Researcher: A tryptophan in one of the target's loops is the landmark of this site. The target is a bacterial DUF1858 domain-containing protein, and the binder is a nanobody, numbered sequentially rather than by an antibody scheme.

Target: MSAQITLDTQIEDLVKNYPEAVGFLTRHGIRCIRCGEPLWCSLGELLDQDGVDDPHQLVTELNDFLKRK

Starting binder: QVQLQESGGGLVQAGGSLRLSCAASGRTDDISMMGWFRKAPGKEREFVAAINWKTGIIYYADSVKGRFAFSRDNAKNTVYLQMNSLKPEDTAVYYCVQKTSYYDSYGRYRVTHYWGQGTQVTVSS

How do they meet?

Modeller: Every structure and binding change here is a computer prediction, not a lab measurement. That tryptophan, the target's W40, is surrounded by the binder's M33, F37, F47, A50, V97, K99 and H113. The binder's CDR2 reaches the target's D13, while its CDR3 extends across L7, D8, E45 and H56. Each variant is compared with the working design, the best one so far.

Researcher: Should the binder mutation K99N bind worse than the starting design?

Modeller: Yes, it is predicted to be far worse. K99, in CDR3, packs against the target's W40 and E45, hydrogen-bonds to the W40 backbone and forms a salt bridge with E45. Asparagine is shorter and neutral, so it cannot supply that charge pairing. The variant has no reliable placement on the target.

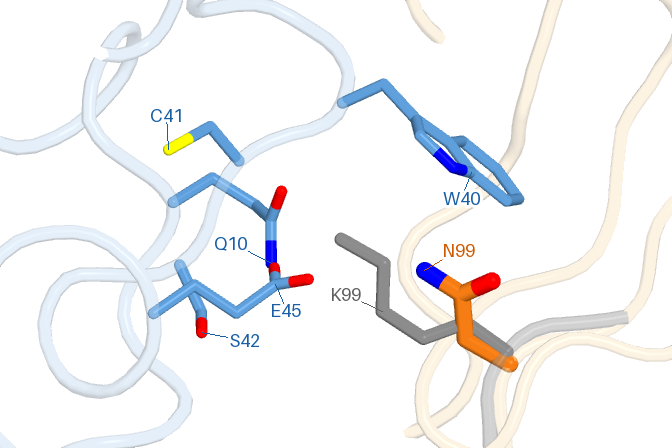
K99N overlaid on the earlier pose near W40 and E45, with the old side chain gray, the new one orange and target residues blue. Dashes in these pictures mark polar contacts in a single prediction; the discussion ignores those that don't recur across predictions.

Researcher: Does V111L tend to improve or spoil binding?

Modeller: It spoils predicted binding badly. V111, in CDR3, rests against the target's helical E45. With leucine, no dependable complex emerges, perhaps because the longer side chain needs more room than this spot offers.

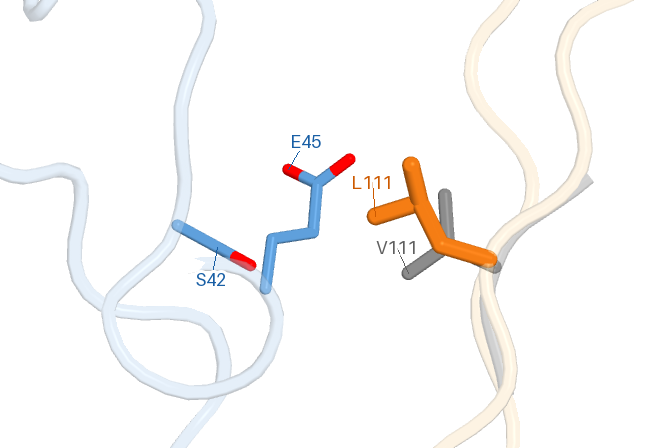
V111L overlaid on the earlier pose, beside the target's S42 and E45.

Researcher: If S101A were built, would it beat the working design?

Modeller: Probably not; it is expected to fall far short. The CDR3 serine hydrogen-bonds to the target's D8. Alanine lacks the hydroxyl, which may be why its binding position becomes uncertain.

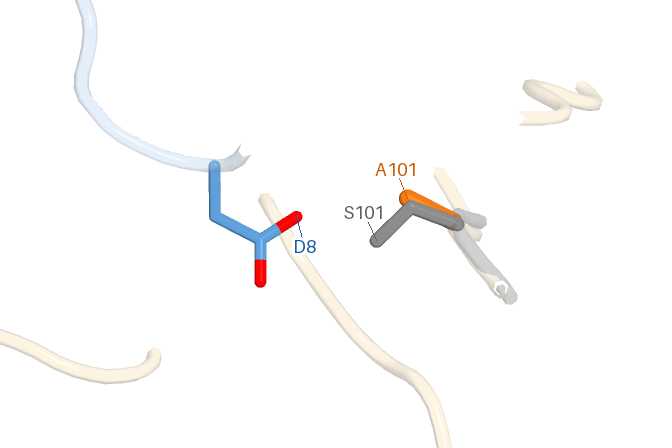
S101A with the target's D8.

Researcher: Which way does N52T push binding?

Modeller: Sharply downward in the prediction. N52, in CDR2, only grazes the target's Q10, yet threonine leaves the binder without a convincing pose. That faint contact does not explain so large a loss.

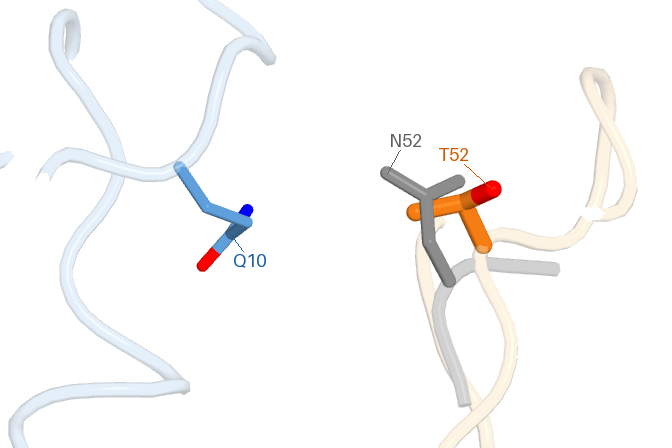
N52T with the target's Q10.

Researcher: Should K99L bind worse than the working design?

Modeller: Yes, much worse, as modelled, and its placement is unreliable. Leucine offers hydrocarbon for packing but cannot replace the salt bridge to the target's E45 or donate a side-chain hydrogen bond to W40. Together with asparagine, it suggests that lysine's reach and charged tip matter.

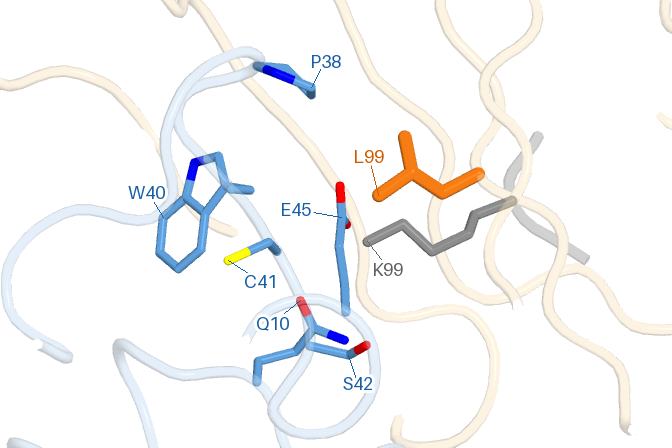
K99L near the target's W40, C41, S42 and E45.

Researcher: Does Y59W help or hurt?

Modeller: It is predicted to hurt a great deal. Y59, in CDR2, packs against the target's D13 and L39 and hydrogen-bonds to D13. Tryptophan is bulkier and has no hydroxyl, so it may fit this partly polar patch poorly. No trustworthy pose is found.

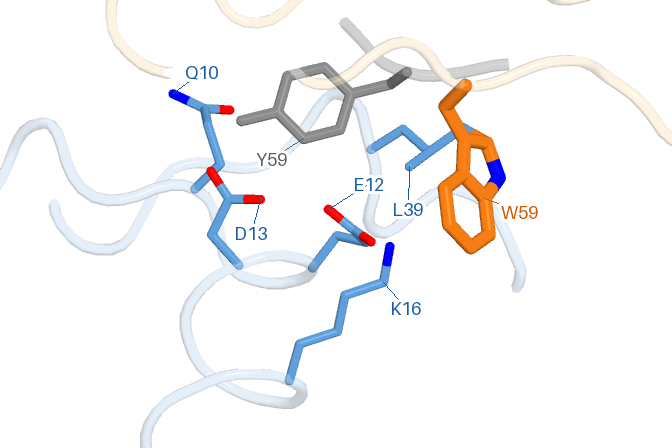
Y59W among the target's Q10, E12, D13, K16 and L39.

Researcher: Would H113D outperform the working design?

Modeller: Most likely, yes; predicted binding improves, and H113D joins the working design. At this CDR3 position, both histidine and aspartate pack against the target's W40 and hydrogen-bond to it. A carboxylate is a good acceptor for the indole NH, which may explain the gain. There are apparent costs, though: aspartate sits near the like-charged E45, and the binder's K99 loses its W40 backbone bond and its packing on E45, while keeping the salt bridge.

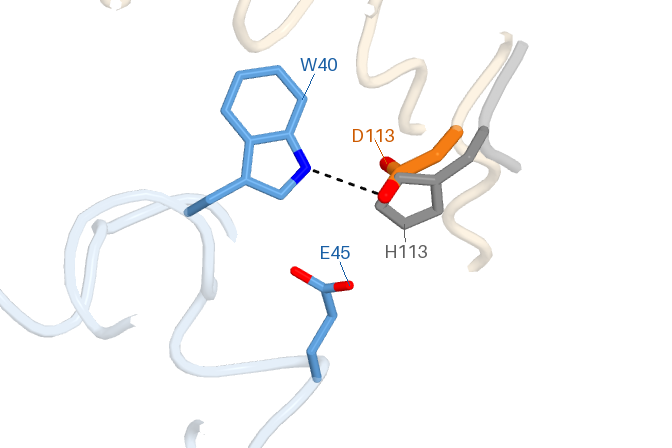
H113D with the target's W40 and E45.

Researcher: In which direction does V111P move binding?

Modeller: Far downward, by prediction. Proline still touches the target's E45, as valine does, so the contacts do not account for the drop. Its ring restricts the backbone and removes the amide hydrogen, which could disturb CDR3.

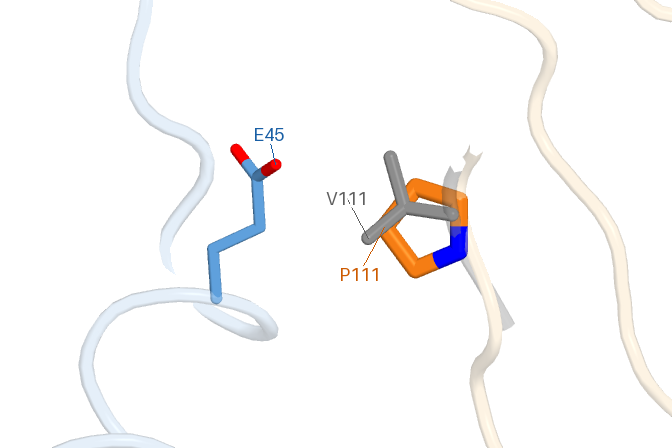
V111P with the target's E45.

Researcher: With D113 in place, should Y59W bind worse than the working design?

Modeller: Yes, it is again predicted to be far worse. This time there is a pose: tryptophan packs on the target's E12, D13, K16 and L39 and hydrogen-bonds to Q10, and the binder's K99 regains its W40 backbone bond. But tyrosine's bond to D13 is gone, and the binder's K65 approaches the target's like-charged K16. The broader contact apparently does not compensate.

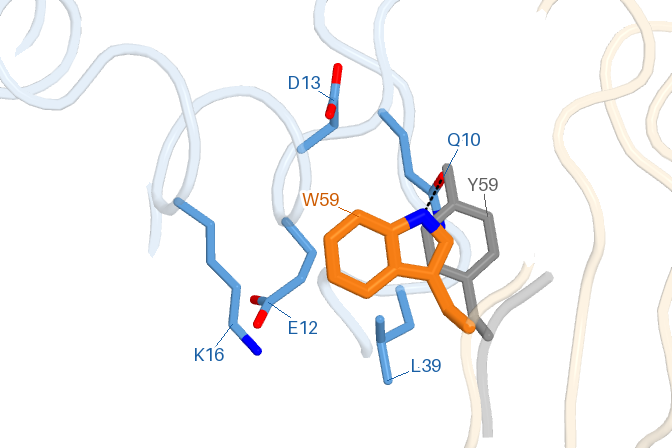
Y59W with the target's Q10, E12, D13, K16 and L39.

Researcher: Does V111A improve binding or spoil it?

Modeller: It weakens predicted binding. Alanine still contacts the target's E45, and the binder's K99 packs there again, but a lone methyl probably fills the space less well. With leucine and proline also falling short, valine's size and shape seem to suit this spot.

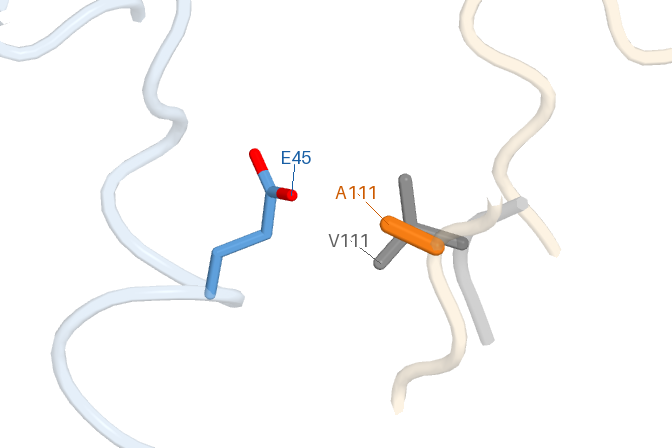
V111A with the target's E45.

Researcher: If D113V were made, would it come out ahead?

Modeller: Probably not; it is expected to bind less well. Valine removes the like-charge pairing with the target's E45, and the binder's K99 recovers its W40 backbone bond. But position 113 loses both its hydrogen bond and its packing with W40, leaving no steady target contact. Engaging W40 seems worth the nearby repulsion.

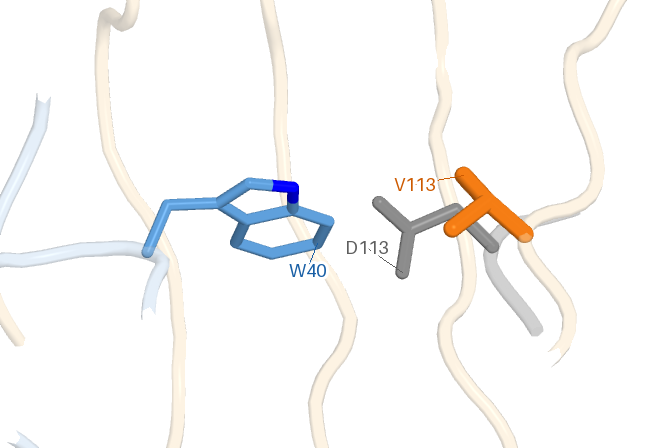
D113V with the target's W40.

Researcher: Where does G35Y take binding?

Modeller: Steeply down in the model, with no settled pose. G35, in CDR1, lightly brushes the target's W40. Having no side chain may be its contribution, since a tyrosine ring could take space that W40 needs.

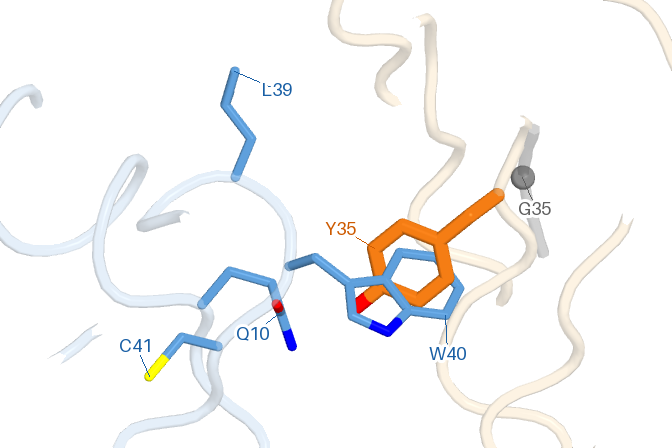
G35Y overlaid on the earlier pose, near the target's Q10, L39, W40 and C41.

Researcher: Should S32Q bind worse than the working design?

Modeller: Yes, it is predicted to be worse. S32, in CDR1, has only glancing contact with the target's D8 and Q10. Glutamine packs on D8 and hydrogen-bonds to it, and the binder's K99 regains its W40 backbone bond. These gains leave the decline unexplained.

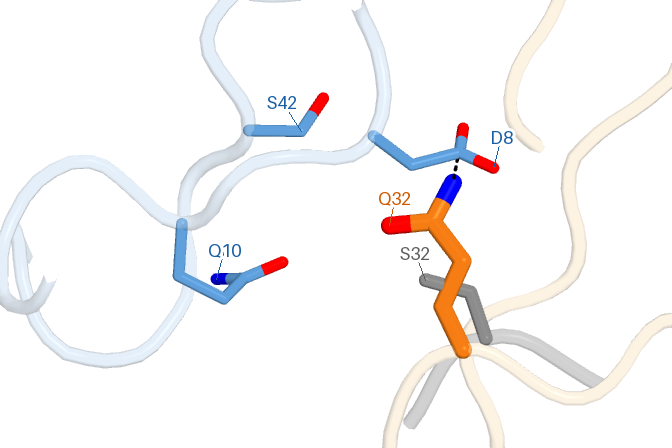
S32Q with the target's D8, Q10 and S42.

Researcher: Does Y59M tend to help or harm?

Modeller: It harms computed binding. Methionine keeps the packing on the target's D13 and L39 and adds E12, but loses the D13 hydrogen bond. Elsewhere, the binder's S32 and N52 gain bonds to the target's D8, G107 loses its bond to H56, and K65 nears the like-charged K16. Both methionine and tryptophan lack tyrosine's hydroxyl, which suggests that it matters.

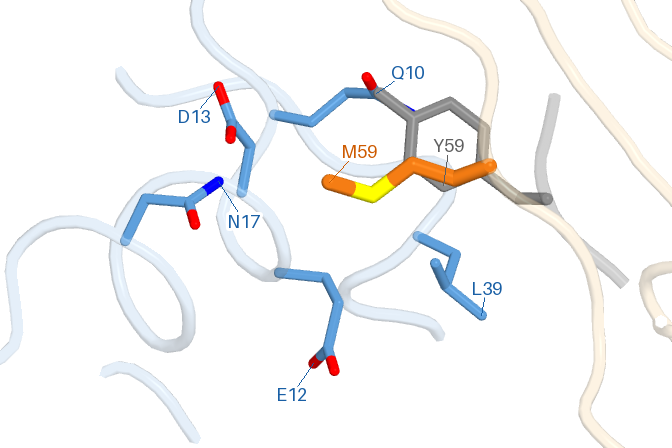
Y59M near the target's Q10, E12, D13 and L39.

Researcher: Would Y103R beat the working design?

Modeller: Most likely, yes; it is predicted to bind better and is carried forward alongside H113D. The CDR3 tyrosine packs on the target's L7 and H56, whereas arginine hydrogen-bonds to H56. The interface also shifts: the binder's S32 bonds to the target's D8, N52 bonds to the D8 backbone, and M33 packs on S42. Meanwhile, the binder's S101, G107 and Y109 lose their bonds to D8, H56 and the L7 backbone, respectively. The gain may come from this rearrangement as much as from arginine's own bond.

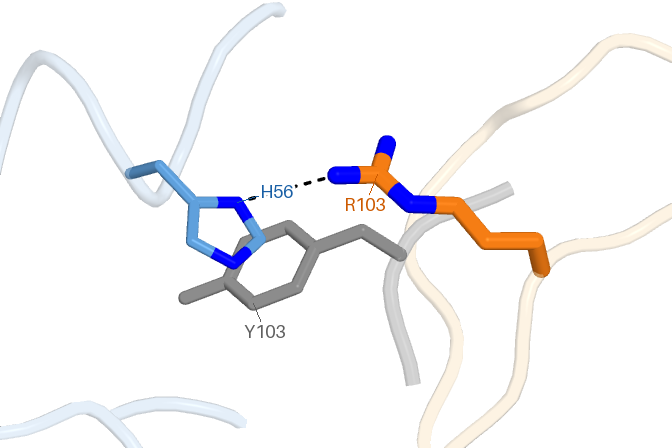
Y103R with the target's H56, the old binder overlaid on the new pose.

Researcher: Which way does M33H shift binding?

Modeller: Strongly downward, in the prediction. M33, in CDR1, packs against the target's Q10, W40 and S42. A flexible, nonpolar chain can mold itself to these neighbors, as a rigid, polar ring probably cannot. The histidine variant has no clear binding position.

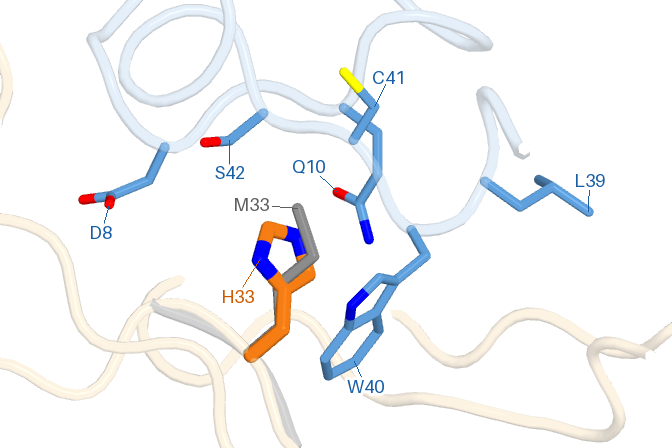
M33H overlaid on the earlier pose, near the target's Q10, W40 and S42.

Researcher: Should S32H bind worse than the working design?

Modeller: Yes, far worse, as computed. Serine now hydrogen-bonds to the target's D8. Histidine instead bonds to the D8 backbone and Q10 and packs on D8 and S42. However, the binder's M33 loses its packing on the target's S42, Y109 on P55, and V111 on G44. Given the glutamine result, a larger residue here may cost more in overall fit than it gains locally.

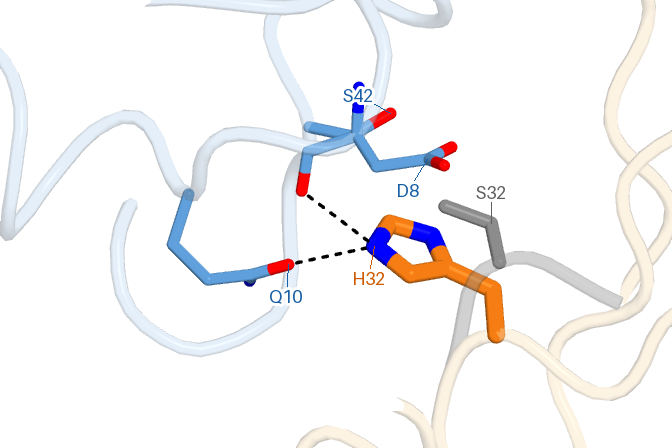
S32H with the target's D8, Q10 and S42.

Researcher: Which design is best overall?

Modeller: The one carrying H113D and Y103R. It is predicted to bind far better than the start, with a confidently modelled interface. That interface also includes salt bridges from the binder's K54 to the target's D8 and from R110 to D48, though neither binder position is varied here.

Final binder: QVQLQESGGGLVQAGGSLRLSCAASGRTDDISMMGWFRKAPGKEREFVAAINWKTGIIYYADSVKGRFAFSRDNAKNTVYLQMNSLKPEDTAVYYCVQKTSYRDSYGRYRVTDYWGQGTQVTVSS

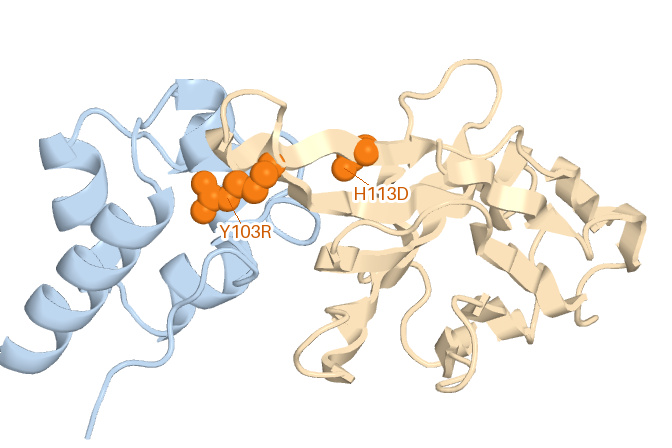
The final complex, with the target pale blue, the binder pale orange and the side chains that differ from the start as orange spheres.

Researcher: What does this target want from a binder?

Modeller: The predictions favor a largely nonpolar cradle for the target's W40, built from the binder's M33, F37, F47, A50 and V97, with glycine at 35 leaving room and aspartate at 113 supplying a hydrogen bond.

Around it, they favor polar partners for an acidic surface: lysine at 99 for the target's E45, tyrosine at 59 for D13, and a small serine at 32 and asparagine at 52 near D8. Arginine suits 103, beside the target's H56, and compact valine suits 111, against G44 and E45. Serine is preferred over alanine at 101, although its D8 bond is absent from the final model.

They disfavor extra bulk at 32, 35 and 111, histidine at 33, proline or alanine at 111, and losing the charge at 99 or the hydrogen bonds at 59 and 113. Added contacts alone are a poor guide, since several variants gain them while their predicted binding falls.